# Antibody Fv designs against a GyrI-like protein

The starting design was an antibody Fv set against an acidic, partly aromatic face of a GyrI-like small molecule binding domain-containing protein from Bacilli.

Target: MIRKYLKRIFIRDYDPFAIKLGYQKWKEAKENTFAIFYSERDAWWFATELPDNKWAVWNDEGQMPHPFTVFSTWGEAIGYLREVFEQEGFPEQNWKPEGYNEGEDVFLKRPDKKMCEEVRLFVMERSFE

Starting Fv: VH: DVQLQESGPSLVKPSQTLSLTCSVTGDSITSRGWSWIRKFPGNRLEYMGYVNHYGIAYYNPSLKSRISITRDTSKNQYYLDLNSVTTEDTATYYCANGSGNYWGQGTLVTVSA VL: DIVLTQSPATLSVTPGNSVSLSCRASQSVKQFLHWYQQKSHESPRLLIKYAKIRASGIPSRFSGSGSGTDFTLSINSVETEDFGMYFCQQRNLNTSTFGGGTKLEIK

Here is the predicted structure of the unmutated complex.
């Protein structure tokens, strides 16, 4: 009962963010969102493919709607995320791009949506916070 | 909760080496990068340098000939050594994490004969 | 060397009014620009990271904008606890610099 209520609230709370990204609902935006690395206090940095095939980069710290930066290509988005990661000084184990098989080079190809089940669960659970 | 605390002398004579310790609690020193920053009289901030999670240091070019930042992972501490100080090195010295989320309280170091 | 020029050096404001603080970089720093507040006898406090992302616990009256060389910190409806020094910082992979600061004071 309470989990169903919280799930509905969190899904609706993210719709304004999804609209800013160019989607109609968070469900659509979420399916195009990839977790890339985590930072302090289990906050994550994400890349979301936009309907115009550009990429929004954002961090889930703070309250919705999250600020984001738009890049024209995956290469630009992931390069920016790598630079952020290195400036933060986190150990490599925090670098966990979704949508790739082990050993794949995230800088050479975009992520695969079919491999992103964890993003949906992670974002829904963090929306409770 | 991550906390940082500077310690060391409050008075150093010209030409000596200023040595400070930052003690870190609530996080492992190998989990991220750590920096030293100082504030001069007149409210000017200067980034002095940074040691990354591997222990590799990067320094402000204006200080590179005089500065050393090192760490001791067994004590969960990192250190600042600034050689050949002058009165122009009088400042409040801060340790901070690389992101700037966590800062020590700062320690005033006066360089005076 | 990347130089950050903050203006104005001092900004006098009546509480309840809104203000904007400027930071200009001598060359592009992309989005790698951060804002700090420092009150008397306190350590710096991170307000805004990566040009526009509010740090945890920072009130929504603070916001950041800009990219490349021109950046703005905006404070909507200034409160008495907001008076103090404000600094911008750029970081790249190996170095960092701070701006000279803006003092926000009561008019």
């Amino acid at each position: 009962m309470i989990r169903k209520y919280l799930k509905r609230i969190f899904i609706r709370d993210y719709d304004p963010f999804a609209i800013k990204l160019g989607y109609q609902k968070w469900k659509e935006a979420k399916e195009n969102t990839f977790a890339i690395f985590y930072s302090e206090r289990d906050a994550w940095w994400f890349a979301t493919e936009l309907p115009d095939n550009k990429w929004a980069v954002w961090n889930d710290e703070g309250q919705m709607p999250h600020p984001f930066t738009v890049f024209s290509t995956w290469g630009e988005a992931i390069g920016y995320l790598r630079e952020v990661f290195e400036q933060e000084g986190f150990p490599e184990q925090n670098w966990k791009p979704e949508g790739y098989n082990e050993g794949e080079d995230v800088f050479l190809k975009r992520p695969d949506k079919k491999m992103c089940e964890e993003v949906r669960l992670f974002v829904m659970e963090r929306s409770f916070e | 909760d991550v906390q940082l605390q500077e310690s060391g002398p409050s008075l150093v004579k010209p030409s000596q080496t200023l040595s400070l310790t930052c003690s870190v609690t609530g996080d492992s020193i190998t989990s991220r990068g750590w920096s030293w920053i100082r504030k001069f009289p007149g409210n000017r901030l200067e980034y002095m340098g940074y040691v990354n999670h591997y222990g590799i240091a990067y320094y402000n070019p204006s200080l590179k000939s005089r500065i050393s930042i090192t760490r001791d992972t067994s004590k969960n501490q990192y250190y600042l050594d600034l050689n050949s100080v002058t009165t122009e090195d009088t400042a409040t010295y801060y340790c901070a994490n690389g992101s700037g989320n966590y800062w020590g309280q700062g320690t005033l170091v006066t360089v005076s004969a | 060397d990347i130089v950050l020029t903050q203006s104005p050096a001092t900004l006098s404001v009546t509480p309840g009014n809104s203000v904007s603080l400027s930071c200009r970089a001598s060359q592009s720093v992309k989005q790698f620009l951060h804002w700090y507040q420092q009150k008397s006898h306190e350590s710096p406090r991170l307000l805004i990271k990566y040009a526009k992302i509010r740090a945890s616990g920072i009130p929504s009256r603070f916001s950041g904008s800009g990219s490349g060389t021109d950046f703005t910190l905006s404070i909507n409806s200034v409160e008495t606890e907001d008076f103090g020094m404000y600094f911008c910082q750029q970081r790249n992979l190996n170095t960092s610099t701070f701006g000279g600061g803006t003092k926000l004071e009561i008019k």

Numbering is sequential along each chain; binder residues carry VH or VL, and the rest belong to the target. VL Phe32 and VL Tyr50 lay along the helical stretch from Tyr80 to Glu88. VL Lys30 paired with Glu83, VL Lys49 with Glu61, and VH Arg32 with Glu40. Each variant was built on the template, the best design so far. All structures and outcomes here are computed predictions, unverified by experiment.

Variant 1. VH N97I and S99R made predicted binding little different. VH Ser99 had hydrogen-bonded to Glu88, whereas the arginine only grazed Gln87, and VH position 97 lost its faint contact with Glu40. VH Arg32 and VH Asn101 picked up Glu88, perhaps compensating. The template stayed.

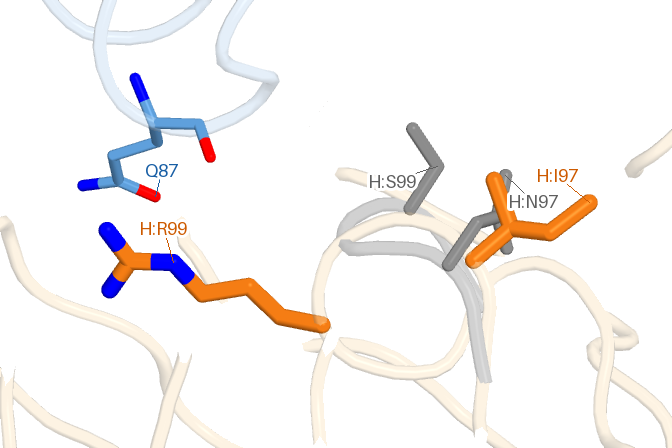
VH S99R and N97I near target Gln87, with the old binder laid onto the new pose (old side chains gray, new orange, target blue). Here and below, any dashes link polar atoms that lie close in one sampled model; the text follows the consensus of the predictions, so the two can differ.

Variant 2. Against the template, VH N101R with VL Q31K, R91S and N92R was predicted to leave a far poorer binder. VL Gln31 had rested on Tyr80, and the VL Arg91 backbone had bonded to Gln87. The variant could not be placed reliably, so contacts did not explain the loss. It was dropped.

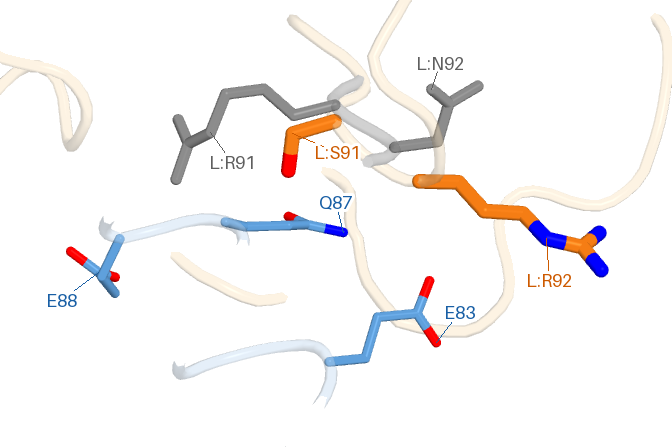
VL R91S and N92R laid onto the template's pose, near target Glu83, Gln87 and Glu88.

Variant 3. Basically, VH R32G and N101R with VL A55V and R91S pushed predicted binding upward. VH Gly32 gave up the salt bridge to Glu40, but VH Arg101 bridged both Glu40 and Glu61, which plausibly outweighed its closeness to the positive Arg41. VL Ser91 kept the backbone bond to Gln87 and added a hydrogen bond there, while VL Val55 remained peripheral. All four edits entered the template, their shares unresolved.

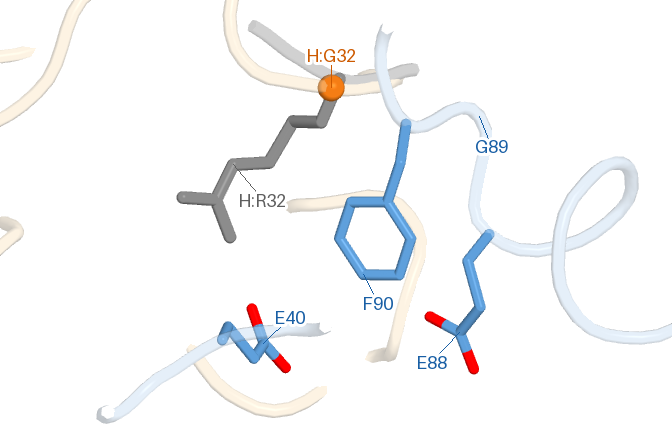
VH R32G with target Glu40, Glu88, Gly89 and Phe90.

Variant 4. VH G33Y and A57P with VL N92R and L93D made modelled binding weaker. VH Tyr33 engaged Gln87 and Glu88, VL Arg92 paired with Glu83, and VH Pro57 stayed clear. However, VL Leu93's packing against Glu86 and Gln87 vanished, VH His53 left Phe90 and Pro91, and VH Asn97 released Glu40. Those losses, plus an aspartate near an acidic helix, may have outweighed the gains. Nothing was kept.

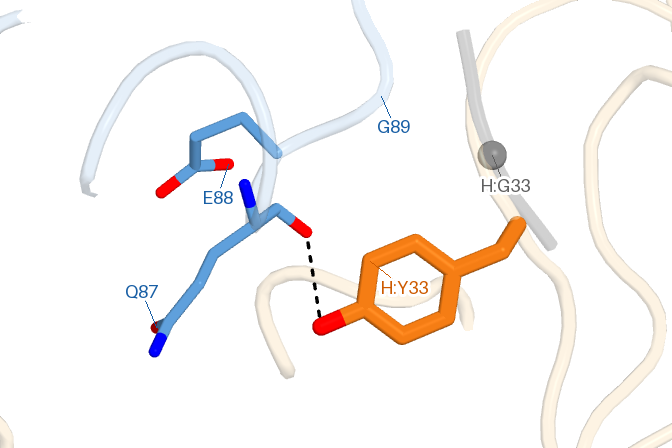
VH G33Y with target Gln87, Glu88 and Gly89.

Variant 5. Against the template, VL Y50E and L93Y were predicted to give a much poorer binder. No dependable pose emerged, and both were discarded. VL Tyr50 had covered Trp45 and Val84 and hydrogen-bonded to Glu88. Glutamate would probably sacrifice that packing and repel Glu88, though replacing VL Leu93 could also have mattered.

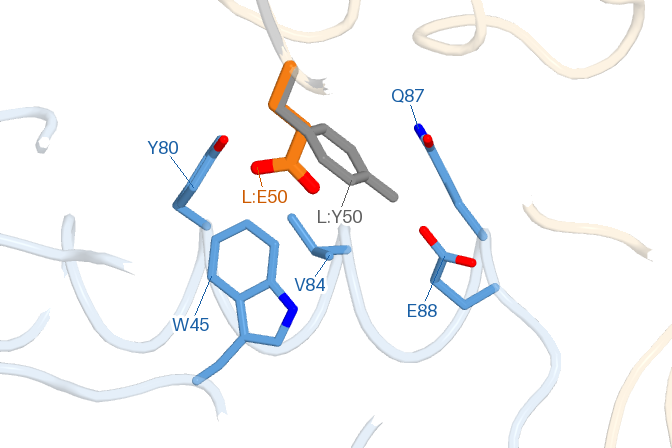
VL Y50E laid onto the template's pose, among target Trp45, Tyr80, Val84, Gln87 and Glu88.

Variant 6. VH Y54F and N97P with VL I53E and S56A pushed computed binding sharply downward. The pose became uncertain, and the template stood. Proline could not reproduce VH Asn97's hydrogen bond to Glu40, and a charge replaced VL Ile53, which had nestled against Trp45 and Pro67. Either may have hurt, but no edit was isolated.

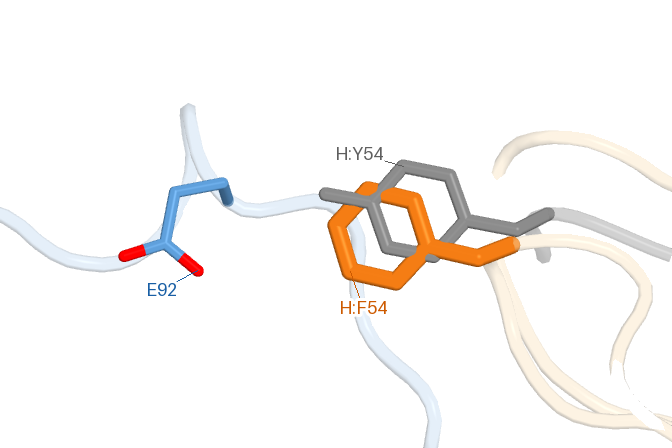
VH Y54F laid onto the template's pose, near target Glu92.

Variant 7. VL Q31L and K52N made predicted binding stronger. VL Leu31 kept the glutamine's contact with Tyr80 and also reached Thr69, suggesting that this patch suited a nonpolar side chain. VL Asn52 stayed against Pro67 without the lysine's bond to the Phe68 backbone, and VL Ile53 slipped off Pro67. Both edits were carried forward.

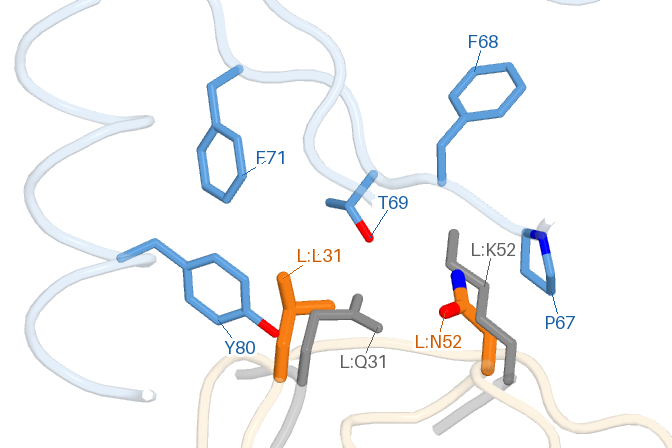
VL K52N and Q31L with target Pro67, Phe68, Thr69, Phe71 and Tyr80.

Variant 8. Compared with the template, VL R54L and N92K were predicted to yield a better binder. VL Asn92 had only brushed Gln87, whereas the lysine formed a salt bridge with Glu83. VL Leu54 stayed marginal, VL Leu31 gained Phe71, and VH Asn97 lost its bond to Glu40. The new charge pair was a plausible but unisolated cause. Both edits were kept.

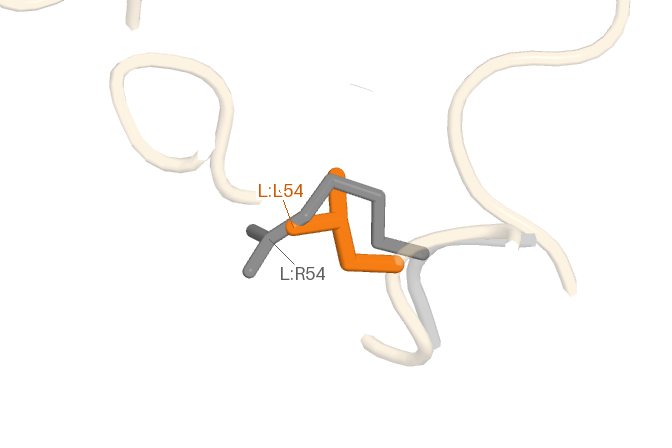
VL R54L, with no target residue close enough to draw.

Variant 9. Basically, VL F32Y and N52A drove expected binding far downward. In this template, VL Phe32 had fitted against Tyr80, Glu83, Val84 and Gln87, and VL Asn52 had hydrogen-bonded to Thr69 and the Phe68 backbone. A crowding hydroxyl or the missing amide might have been responsible, but there was no trustworthy pose to tell. Neither edit was retained.

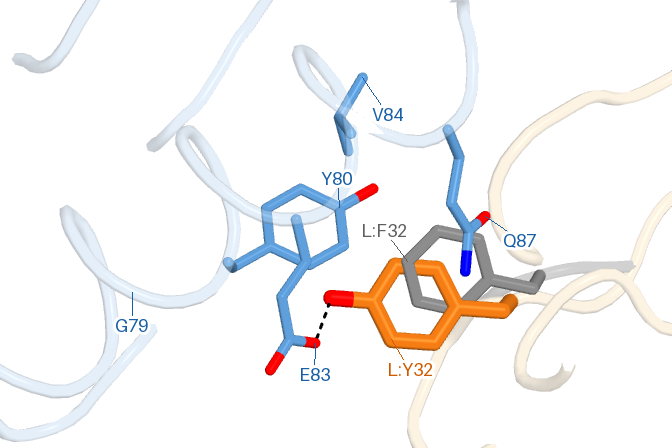
VL F32Y with target Gly79, Tyr80, Glu83, Val84 and Gln87.

Variant 10. VL L31V and S56D made modelled binding much weaker. The variant found no clear placement and was set aside. Valine may have been too short to span Thr69, Phe71 and Tyr80 as leucine had, while aspartate would bring a negative charge to where VL Ser56 had met Glu61.

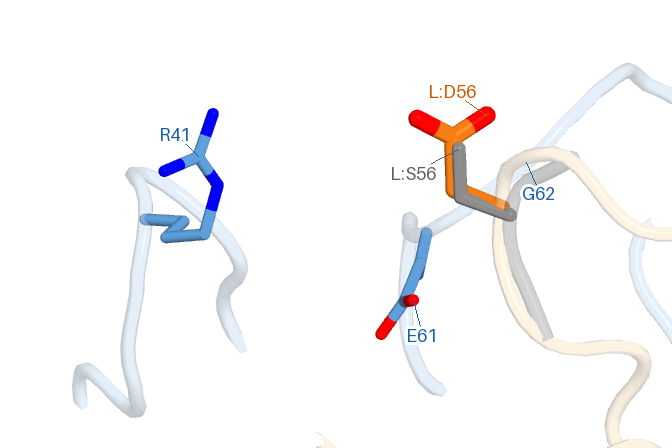
VL S56D with target Arg41, Glu61 and Gly62.

Variant 11. Against the template, VH H53Q and R101T with VL Y50R and S56G were predicted to leave a far poorer binder. The edits replaced residues touching Gly89, Glu61, Trp45 and Val84, including the salt-bridging VH Arg101 and the aromatic VL Tyr50. Without a reliable pose, the loss could not be apportioned. The template was unchanged.

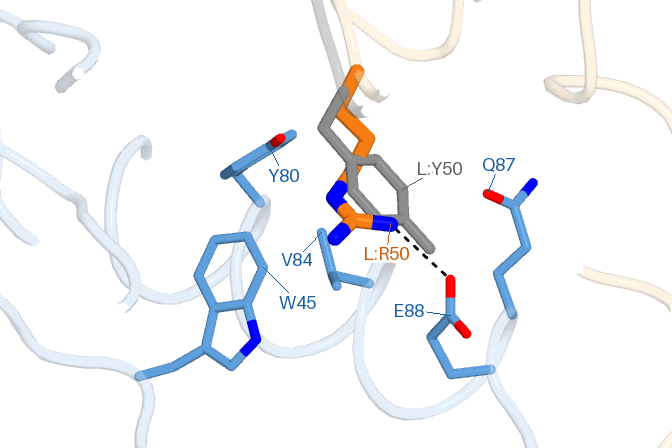
VL Y50R with target Trp45, Tyr80, Val84, Gln87 and Glu88.

Variant 12. VH G33R and I56T pushed predicted binding upward. VH Gly33 had made no lasting contact in this template; arginine lay against Gln87 and hydrogen-bonded to its backbone, and VH Gly32 gained a backbone-to-backbone bond with Gly89. VH position 56 remained off the target, making the arginine the likelier contributor. Both edits joined the template.

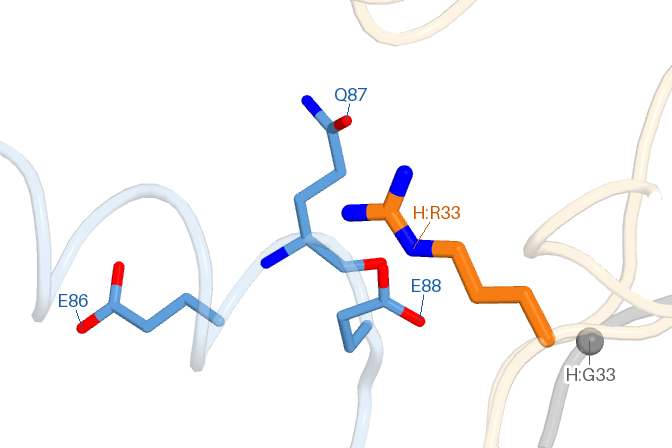
VH G33R with target Glu86, Gln87 and Glu88.

Variant 13. VH S31V and S99D made computed binding about the same. VH position 31 traded Pro91 for Phe90, and VH position 99 lost only glancing contacts. VH Arg101 and VH Tyr102 both disengaged from Arg41, so relief of charge repulsion may have offset lost packing and hydrogen bonding. The template remained.

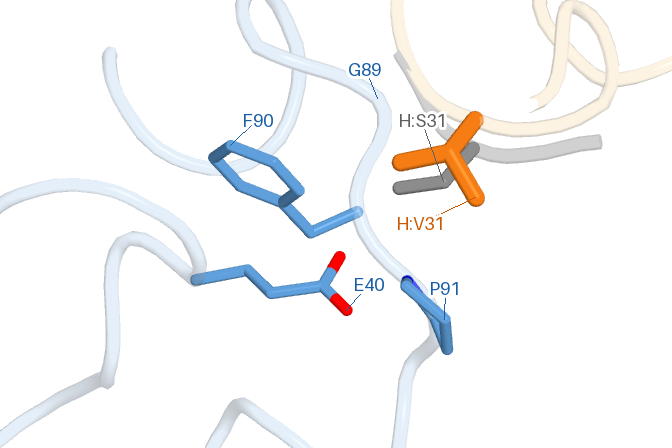
VH S31V with target Glu40, Gly89, Phe90 and Pro91.

Variant 14. Relative to the template, VL K30L and F32L were predicted to produce a poorer binder. Glu83 lost its salt bridges to VL positions 30 and 92, and VL Leu32 touched Glu83 and Gln87 but no longer Tyr80 or Val84. Lost charge pairing and reduced packing may both have counted. Neither edit was adopted.

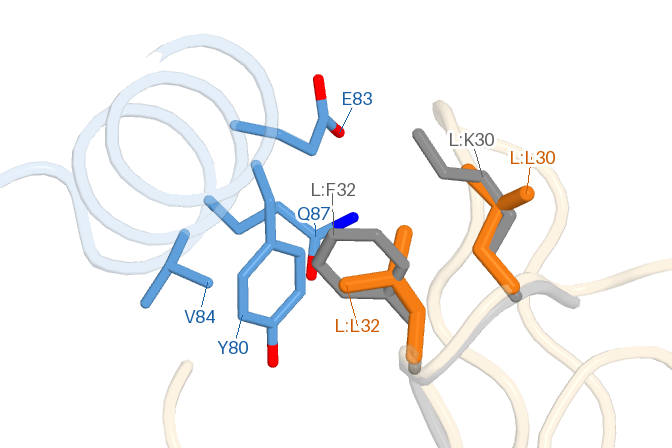
VL F32L and K30L with target Tyr80, Glu83, Val84 and Gln87.

Variant 15. Basically, VH R101K and VL Y50I sent expected binding steeply downward. The pose was unresolved, and the template held. Lysine preserved the charge but perhaps not arginine's ability to bridge Glu40 and Glu61. Isoleucine lacked both the ring that had met Trp45 and a hydroxyl for Glu88.

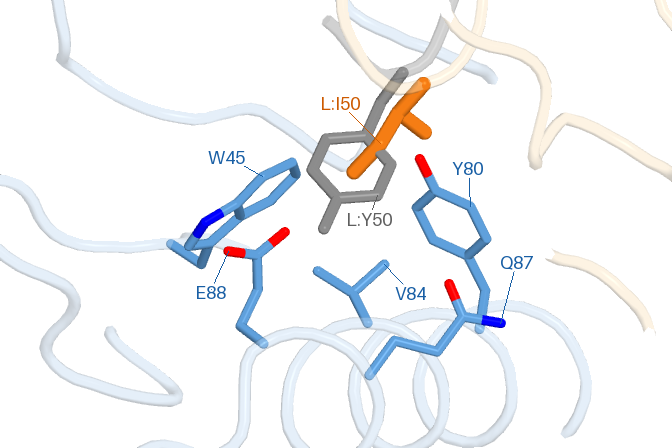
VL Y50I with target Trp45, Tyr80, Val84, Gln87 and Glu88.

Variant 12 was the best overall, with a confidently modelled interface and far better predicted binding than the start. It carried VH R32G, G33R, I56T and N101R, and VL Q31L, K52N, R54L, A55V, R91S and N92K.

Final Fv: VH: DVQLQESGPSLVKPSQTLSLTCSVTGDSITSGRWSWIRKFPGNRLEYMGYVNHYGTAYYNPSLKSRISITRDTSKNQYYLDLNSVTTEDTATYYCANGSGRYWGQGTLVTVSA VL: DIVLTQSPATLSVTPGNSVSLSCRASQSVKLFLHWYQQKSHESPRLLIKYANILVSGIPSRFSGSGSGTDFTLSINSVETEDFGMYFCQQSKLNTSTFGGGTKLEIK

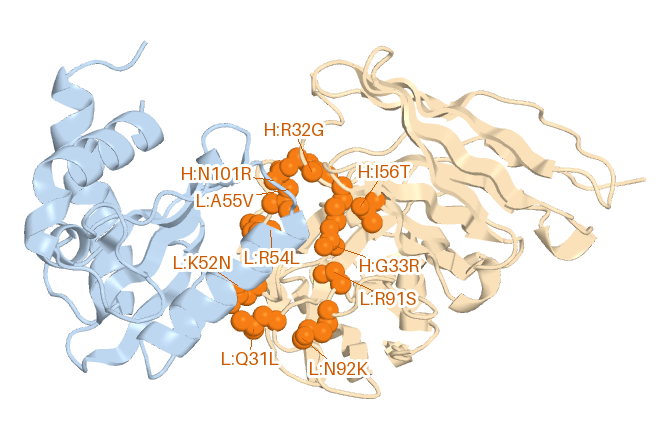
The final complex, target pale blue and binder pale orange, with side chains that differ from the start as orange spheres.

Because edits always came in groups, preferences at single positions remained inferences. The predictions favored an aromatic core, with VL Phe32 on the helix and VL Tyr50 reaching Trp45, Val84 and Glu88, flanked by nonpolar VL Leu31 and VL Ile53. Around it, they favored positive side chains matched to glutamates: VL Lys30 and VL Lys92 for Glu83, VL Lys49 for Glu61, and VH Arg101 for Glu40 and Glu61. Hydrogen bonds completed the fit, from VH Arg33 and VL Ser91 to Gln87, VH Gly32 to Gly89, VL Asn52 to Thr69, and VL Ser56 to Glu61. They disfavored variants that replaced either core aromatic or put acidic side chains at VL positions 50, 53, 56 or 93.